Mutating a minibinder against a Phascolarctobacterium DNA-binding transcriptional regulator

Target sequence: MLSVHERAQLVAAARLYYESNLTQAQIAQRLNVSRPSVSKMLARARELGIVHIEIRAGDEGKADLLQRLQSKYALAGGCVLTDEQDELTQAMHYLMAETTADKSLALGWGYALGEVVLKAADCSSYTQDGMVYPLIGTANFPNKGYHPDELVKIWASACGRSCYMLGCSAFPGSEEERAELESRSVYQQLLQQWQSLDAAVVSICGYPAVPDEATATRFGNALEQQKAVGSFLSYYYNQRGEFISGNNDYCMHIPLAQLRRCKKLIGIGLNAGKKALLGALATGLFTNLVVSEEQAKALLK

Starting binder sequence: MEKKIFKKKFGDTEVELTLEDDRAIVTFDSDKGKLELEVDLNDRPSIEERAEEFGLTEDEQDDVADFLSSDSILEAIALLS

Predicted complex (target, then binder):
């Protein structure tokens, strides 16, 4: 028979493990007990009914959703995010696990990717080898946490990787300015690393952009005329997955040819509409997709 | 942050986004009427639901949600600066 104090300890361990997603080692350190004691506490919490675990037929249906997406769109992997816990935290854990063996990892920019990366800042359970590189230059984002170099720094710190920082503008104002940025040693070294990336992670963004003037300088009216539906790394594509060229587009991002050579390109689609996701898939570049359950269902209709 | 106003027409509906500080105010304006509300740009299902309630088609709901998404706005601000 448990004392009130003993039961409270089991509840505390269970909350840290199931609600806060801490490892048993982290719980042991926090509660000042041995790791085997945490394992026994979690087992006892289940035995006593303090924790009830139910595997629904829906869990197999959600694994089925991922397999159906993979079959329909020729994906090597991905993650269908559920409402069982925070979706951003699920995406972060998926990315950590999926890229563990990838020594040369690169990150894009964007809100969805940025929010996922920020979840990693609160996590210290991963230890990995290798480098994290940016896929695109910097811009004047209102939140510094969405800058590519900052995202790379946060992710690398969270998992014990080294990071590379580019430190140049993503949007040079002219061909001459772009050529000057390209001549820099920091860019030339990054260009060499981009040729041998193991994995890249990008946010998928919808179109139309806000406002239309944001793209007019680079593209004129080409995005409207060619029916853009989405973008990633500030590359725009139509519903057939065809990339749209701009006459004044000097963006400092990984060339598509090098991105196409990546063995693993993971798209974070959490804030993108169905047309943007379908267009991204039609590019044939993505090997892995991270989407919500609702988005997965929409893509399978 | 400095006040920013963005407009775009979707079918017969004009959608206006006003950004000031940490607030996002969206206006739907058409022959059917006008609806103004504060939105969370991170909550795409909520934005799509409000567009549906105003009478937008499923395709228009998707386009409006992309127009108002945090990713689209972040990129637009970066490009205009």
């Amino acid at each position: 028979m448990l004392s009130v104090h003993e039961r409270a300890q089991l509840v505390a361990a269970a909350r840290l493990y199931y609600e806060s997603n801490l490892t048993q080692a982290q719980i042991a350190q926090r509660l000042n007990v041995s790791r085997p004691s945490v394992s026994k506490m979690l087992a006892r919490a289940r035995e006593l009914g303090i924790v009830h675990i139910e595997i629904r037929a829906g869990d197999e249906g959600k694994a089925d959703l991922l397999q159906r997406l993979q079959s329909k769109y020729a994906l090597a992997g991905g993650c269908v995010l559920t409402d069982e816990q925070d979706e951003l935290t699920q995406a972060m854990h998926y990315l950590m696990a999926e890229t563990t063996a990838d020594k040369s990892l690169a990150l894009g920019w964007g809100y969805a990717l940025g929010e996922v990366v920020l979840k990693a800042a609160d996590c210290s359970s991963y230890t990995q080898d290798g480098m994290v590189y940016p896929l695109i230059g910097t811009a004047n984002f209102p939140n510094k946490g969405y800058h590519p170099d900052e995202l790379v720094k946060i992710w690398a710190s969270a998992c014990g990787r080294s990071c590379y920082m580019l430190g140049c503008s993503a949007f040079p104002g002219s061909e001459e300015e772009r050529a000057e940025l390209e001549s820099r040693s920091v860019y030339q070294q990054l260009l060499q690393q981009w040729q041998s990336l193991d994995a890249a992670v990008v946010s998928i963004c919808g179109y139309p952009a806000v406002p239309d003037e944001a793209t007019a300088t680079r593209f004129g009216n080409a995005l409207e005329q060619q029916k853009a539906v989405g973008s990633f790394l500030s590359y725009y594509y139509n519903q057939r997955g065809e990339f749209i060229s701009g006459n004044n587009d000097y963006c400092m991002h990984i060339p598509l040819a090098q991105l196409r050579r990546c063995k693993k390109l993971i798209g974070i689609g959490l804030n993108a509409g169905k047309k943007a996701l379908l267009g991204a898939l039609a590019t044939g570049l993505f090997t892995n997709l991270v989407v919500s359950e609702e988005q997965a269902k929409a893509l399978l209709k | 942050m400095e006040k920013k106003i963005f407009k775009k027409k979707f079918g017969d509906t004009e959608v206006e986004l006003t950004l000031e500080d940490d607030r996002a105010i969206v206006t739907f304006d058409s022959d059917k009427g006008k609806l103004e509300l504060e939105v969370d740009l991170n909550d795409r299902p909520s934005i799509e639901e409000r567009a549906e309630e105003f009478g937008l088609t499923e395709d228009e709901q998707d386009d409006v949600a992309d127009f108002l998404s945090s990713d689209s706005i972040l990129e637009a601000i970066a490009l205009l600066s």

All structures and binding effects described here came from computation, not from experiment.

1. With D63Y and D71T in the starting binder, predicted binding was greatly reduced. Binder D63, in helix 2, had formed a salt bridge with target K275. D71, in helix 3, had hydrogen-bonded to target N271 and the backbone of Y111 and A112. The variant had no reliable pose; losing either carboxylate could have been responsible. The starting design remained the template for further mutations.

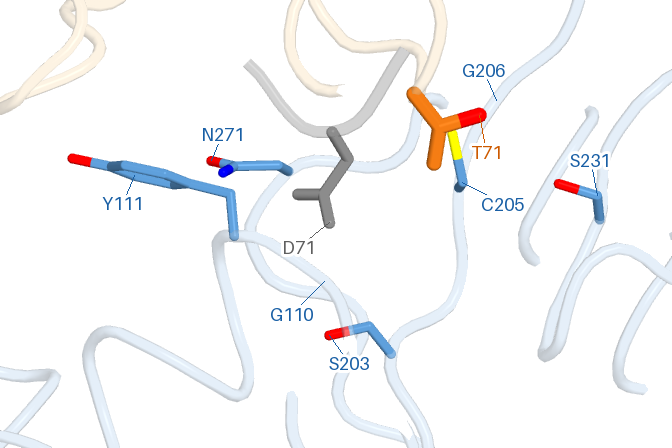
D71T overlaid on the starting pose near target Y111, C205 and N271, with the old side chain gray, the new one orange and target residues blue. The close-ups each come from a single predicted structure, whose polar contacts are dashed; the discussion ignores those that don't recur across predictions.

2. The pair D66N and E75L was expected to enhance affinity. In helix 2, N66 kept the hydrogen bond to target G273's backbone and added one to Y207's, plausibly because an amide can donate as well as accept. In helix 3, E75 had hydrogen-bonded to target S234 and Y236, whereas nonpolar L75 lay against the aromatic Y111, F141 and Y146. The binder shifted, its F67 gaining a backbone hydrogen bond with target P208 and its K8 losing a salt bridge to D212. This variant became the template.

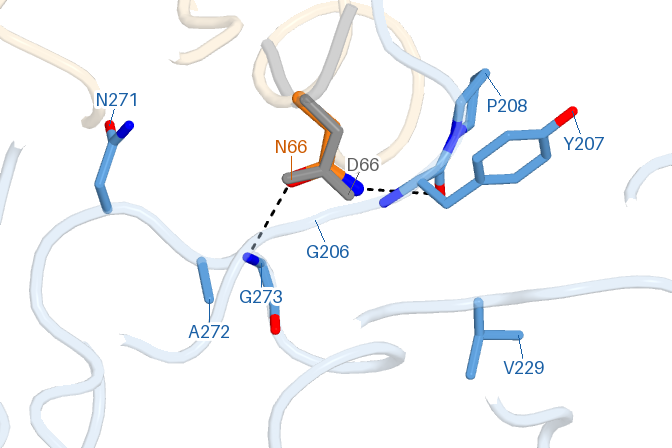
D66N beside target G206, Y207 and G273.

3. Computed binding went down sharply with E58W and N66V, both in helix 2. Tryptophan removed the binder's salt bridge to target K301, and valine's side chain could not reproduce N66's hydrogen bonds to the target backbone. Either loss might explain why no dependable pose emerged, and both mutations were dropped.

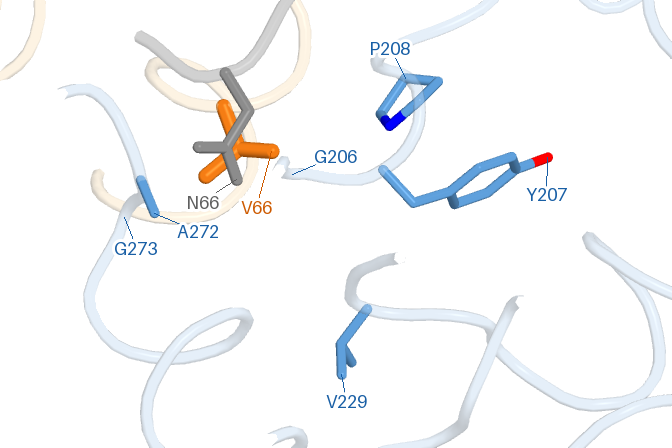
N66V near target G206, Y207 and G273.

4. Combining S69Y and L74I greatly reduced predicted binding. Binder S69, at the end of helix 2, had made a backbone hydrogen bond to target N271, while L74, in helix 3, rested on Y111. A bulky tyrosine might have crowded the site, but without a trustworthy pose the two effects could not be separated. The template stayed.

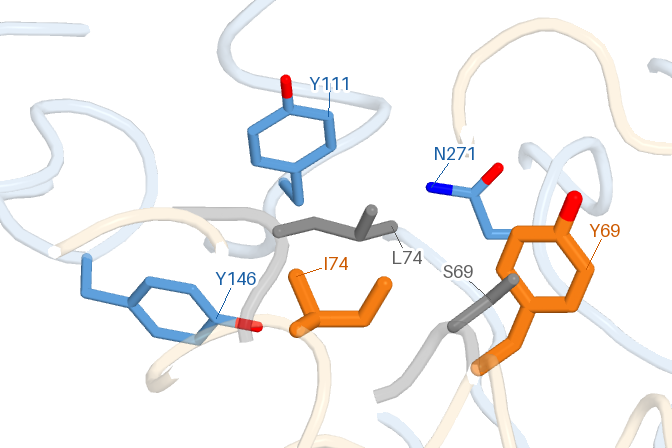
S69Y and L74I with target Y111, Y146 and N271.

5. Predicted binding was improved by E52K and L75M. Position 52, in helix 1, had no consistent contact with the target before or after. M75 retained leucine's packing on target F141, but not on Y111 or Y146. Flexible methionine can suit an aromatic surface, though these contacts did not explain the gain. Both mutations entered the template.

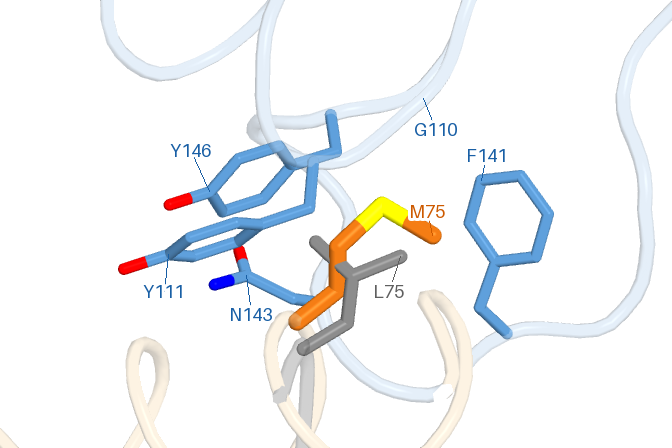
L75M among target Y111, F141 and Y146.

6. R44K together with D71Q was expected to reduce affinity greatly. Binder R44, in helix 1, had only grazed target N271 to G273, whereas D71 hydrogen-bonded to Y111's backbone and packed on Y111 and C205. The pose became uncertain. Replacing a short carboxylate with a longer, neutral amide seemed the likelier cause, and neither mutation was kept.

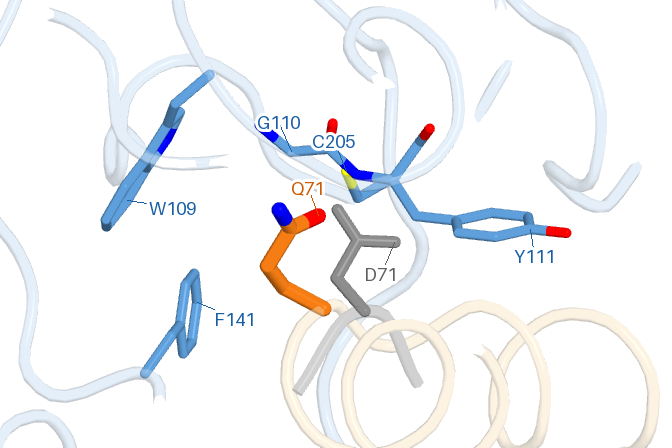
D71Q near target G110, Y111 and C205.

7. N66D and M75E restored two starting residues, and computed binding fell steeply. D66 bonded to the backbone of target G273 instead of Y207, and binder F67 lost its bond to P208. E75 left target F141 and returned to S234 and Y236. Since E52K was still present, the earlier gains evidently depended on position 66, position 75 or both. The template was retained.

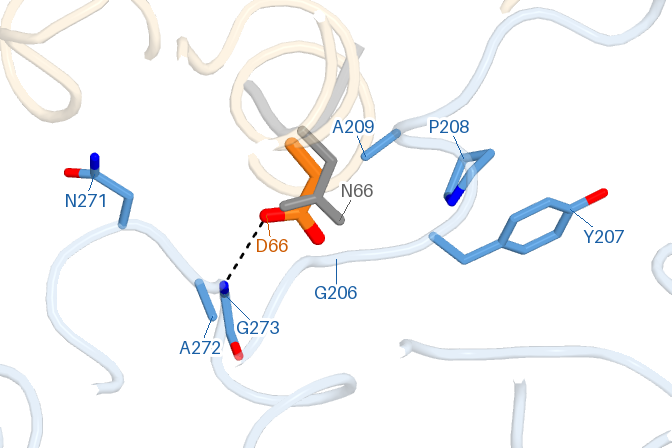
N66D beside target G206, Y207 and G273.

8. For I73D with M75W, both in helix 3, predicted binding was much reduced. I73 had packed on target V210; aspartate instead hydrogen-bonded to W109 and the backbone of S234. The large W75 touched target P142 in place of F141. As the binder moved, its N42 lost a hydrogen bond to Y111, and its K8 and D63 left P208. The new polar bonds apparently did not compensate, so the variant was set aside.

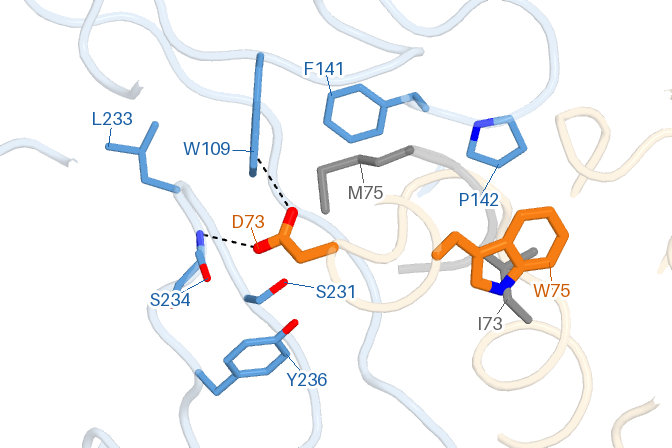
I73D and M75W near target W109, F141, P142 and S234, with the old binder overlaid on the new pose.

9. Computed binding went down with D71I and L79I. Isoleucine at 71 gave up the hydrogen bond to target Y111's backbone and packed on V210 instead. The pose shifted, separating binder N42 from its bond to Y111 and M75 from F141. Position 79, late in helix 3, made no lasting contact either way, which pointed to D71I as the probable cause. The template did not change.

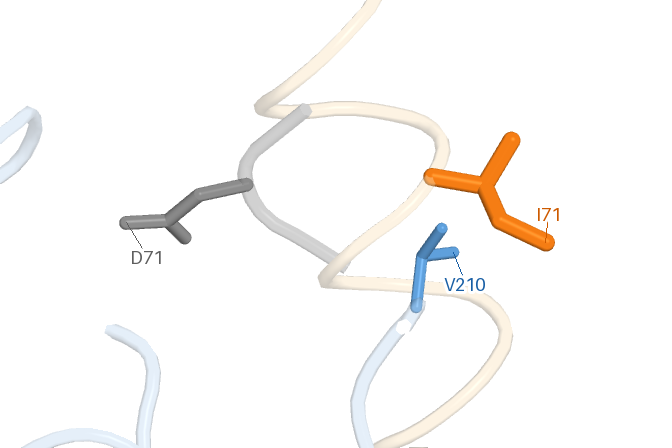
D71I beside target V210, with the old binder overlaid on the new pose.

10. A large drop in predicted binding followed D63P and L74I, and no credible pose was found. Binder D63 had packed on target P208 and paired with K275, while L74 touched Y111. Proline removed the charge and, lacking a backbone NH, may also have disrupted helix 2. Both mutations were discarded.

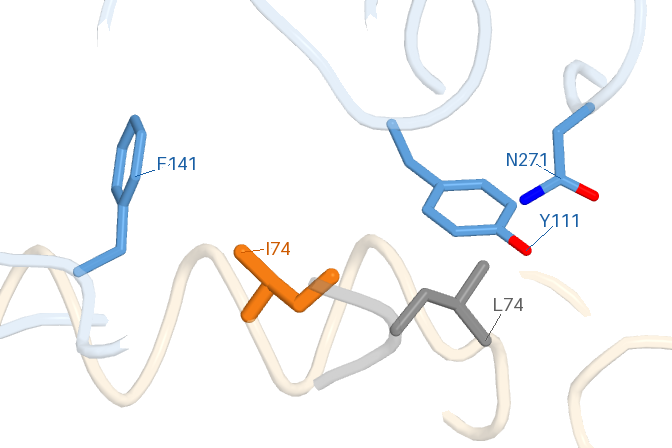
L74I overlaid on the template's pose near target Y111, F141 and N271.

11. D62S and M75R were expected to reduce affinity substantially. Binder D62, in helix 2, had lightly brushed target G273, K274 and K275, and M75 had rested on F141. The variant could not be placed with confidence. Serine removed a negative charge near two lysines, and arginine brought a positive one to an aromatic patch; either could have hurt. Neither was carried forward.

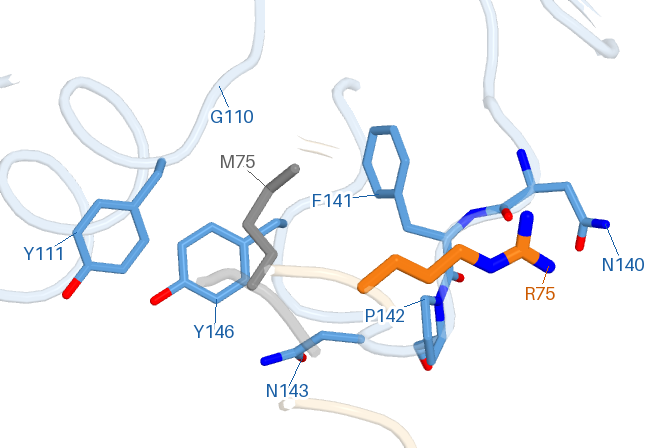
M75R overlaid on the template's pose near target Y111, F141 and Y146.

12. With M75H and L79A, predicted binding was essentially unchanged. H75 packed on target W109 rather than F141, exchanging one aromatic partner for another. A79 touched target D212, where leucine had lacked a stable contact. Position 75 thus seemed to tolerate a modest ring, at least alongside this alanine. The template stood.

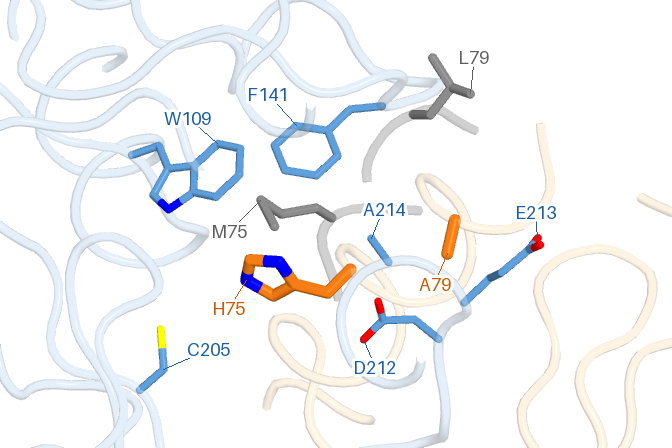
M75H and L79A near target W109, F141 and D212, with the old binder overlaid on the new pose.

13. K8R plus L74I left computed binding about level. In strand 1, arginine preserved lysine's packing on target P208 and its salt bridge to E224. I74 reached target F141, P142 and Y146 as well as Y111, without a net benefit. This tolerance suggested that S69Y and D63P had driven the losses in variants 4 and 10. The template again stayed.

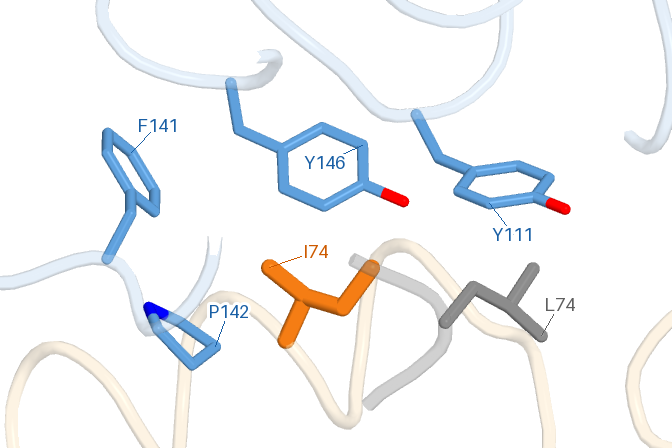
L74I among target Y111, F141, P142 and Y146, with the old binder overlaid on the new pose.

14. Predicted binding was improved with D62E and S72F. Where D62 had scarcely reached the target, the longer E62 packed on G273, K274 and K275 and hydrogen-bonded to both lysines' backbones. A carboxylate suits such backbone NH groups at the start of a helix. In helix 3, S72 had just skimmed target V210, while F72 packed on F141 and D212. Either mutation could have supplied the gain, and both were kept.

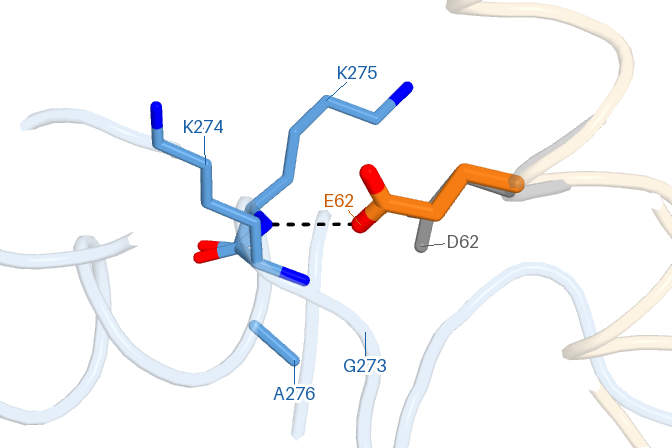
D62E beside target G273, K274, K275 and A276.

Variant 14 was the best design overall, carrying E52K, D62E, D66N, S72F and E75M. Its predicted binding was far better than the starting design's, and its interface was modelled with confidence.

Final binder sequence: MEKKIFKKKFGDTEVELTLEDDRAIVTFDSDKGKLELEVDLNDRPSIEERAKEFGLTEDEQEDVANFLSSDFILMAIALLS

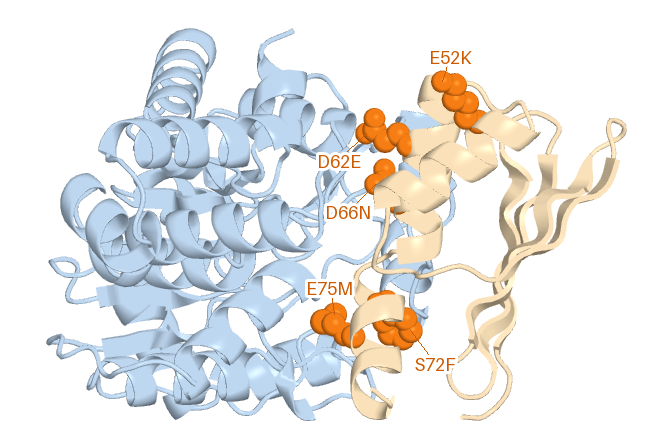
The whole final complex, with the target pale blue, the binder pale orange and side chains that differ from the start as orange spheres.

The predictions favored polar side chains matched to the target's backbone, although paired mutations left individual contributions uncertain. Binder D71 bonded to target Y111 and N271, and every variant replacing it had lower computed binding. An amide at 66 suited the backbone of target Y207 and G273. Glutamate at 62 reached the backbone of K274 and K275, while aspartates at 59 and 63 paired with K275's charge.

Elsewhere, the models favored mainly nonpolar packing. Binder F72, L74 and M75 covered the target's aromatic patch of Y111, F141 and Y146. Binder F6, F10, F67 and I73 lay along target P208 to V210, with a basic residue at 8 reaching E224 and N42 hydrogen-bonding to Y111. Position 74 tolerated isoleucine, and 79 tolerated alanine.

The predictions argued against replacing D63 or D71, putting valine or aspartate at 66, adding bulk at 69 or an acid at 73, and placing a charged residue or tryptophan at 75.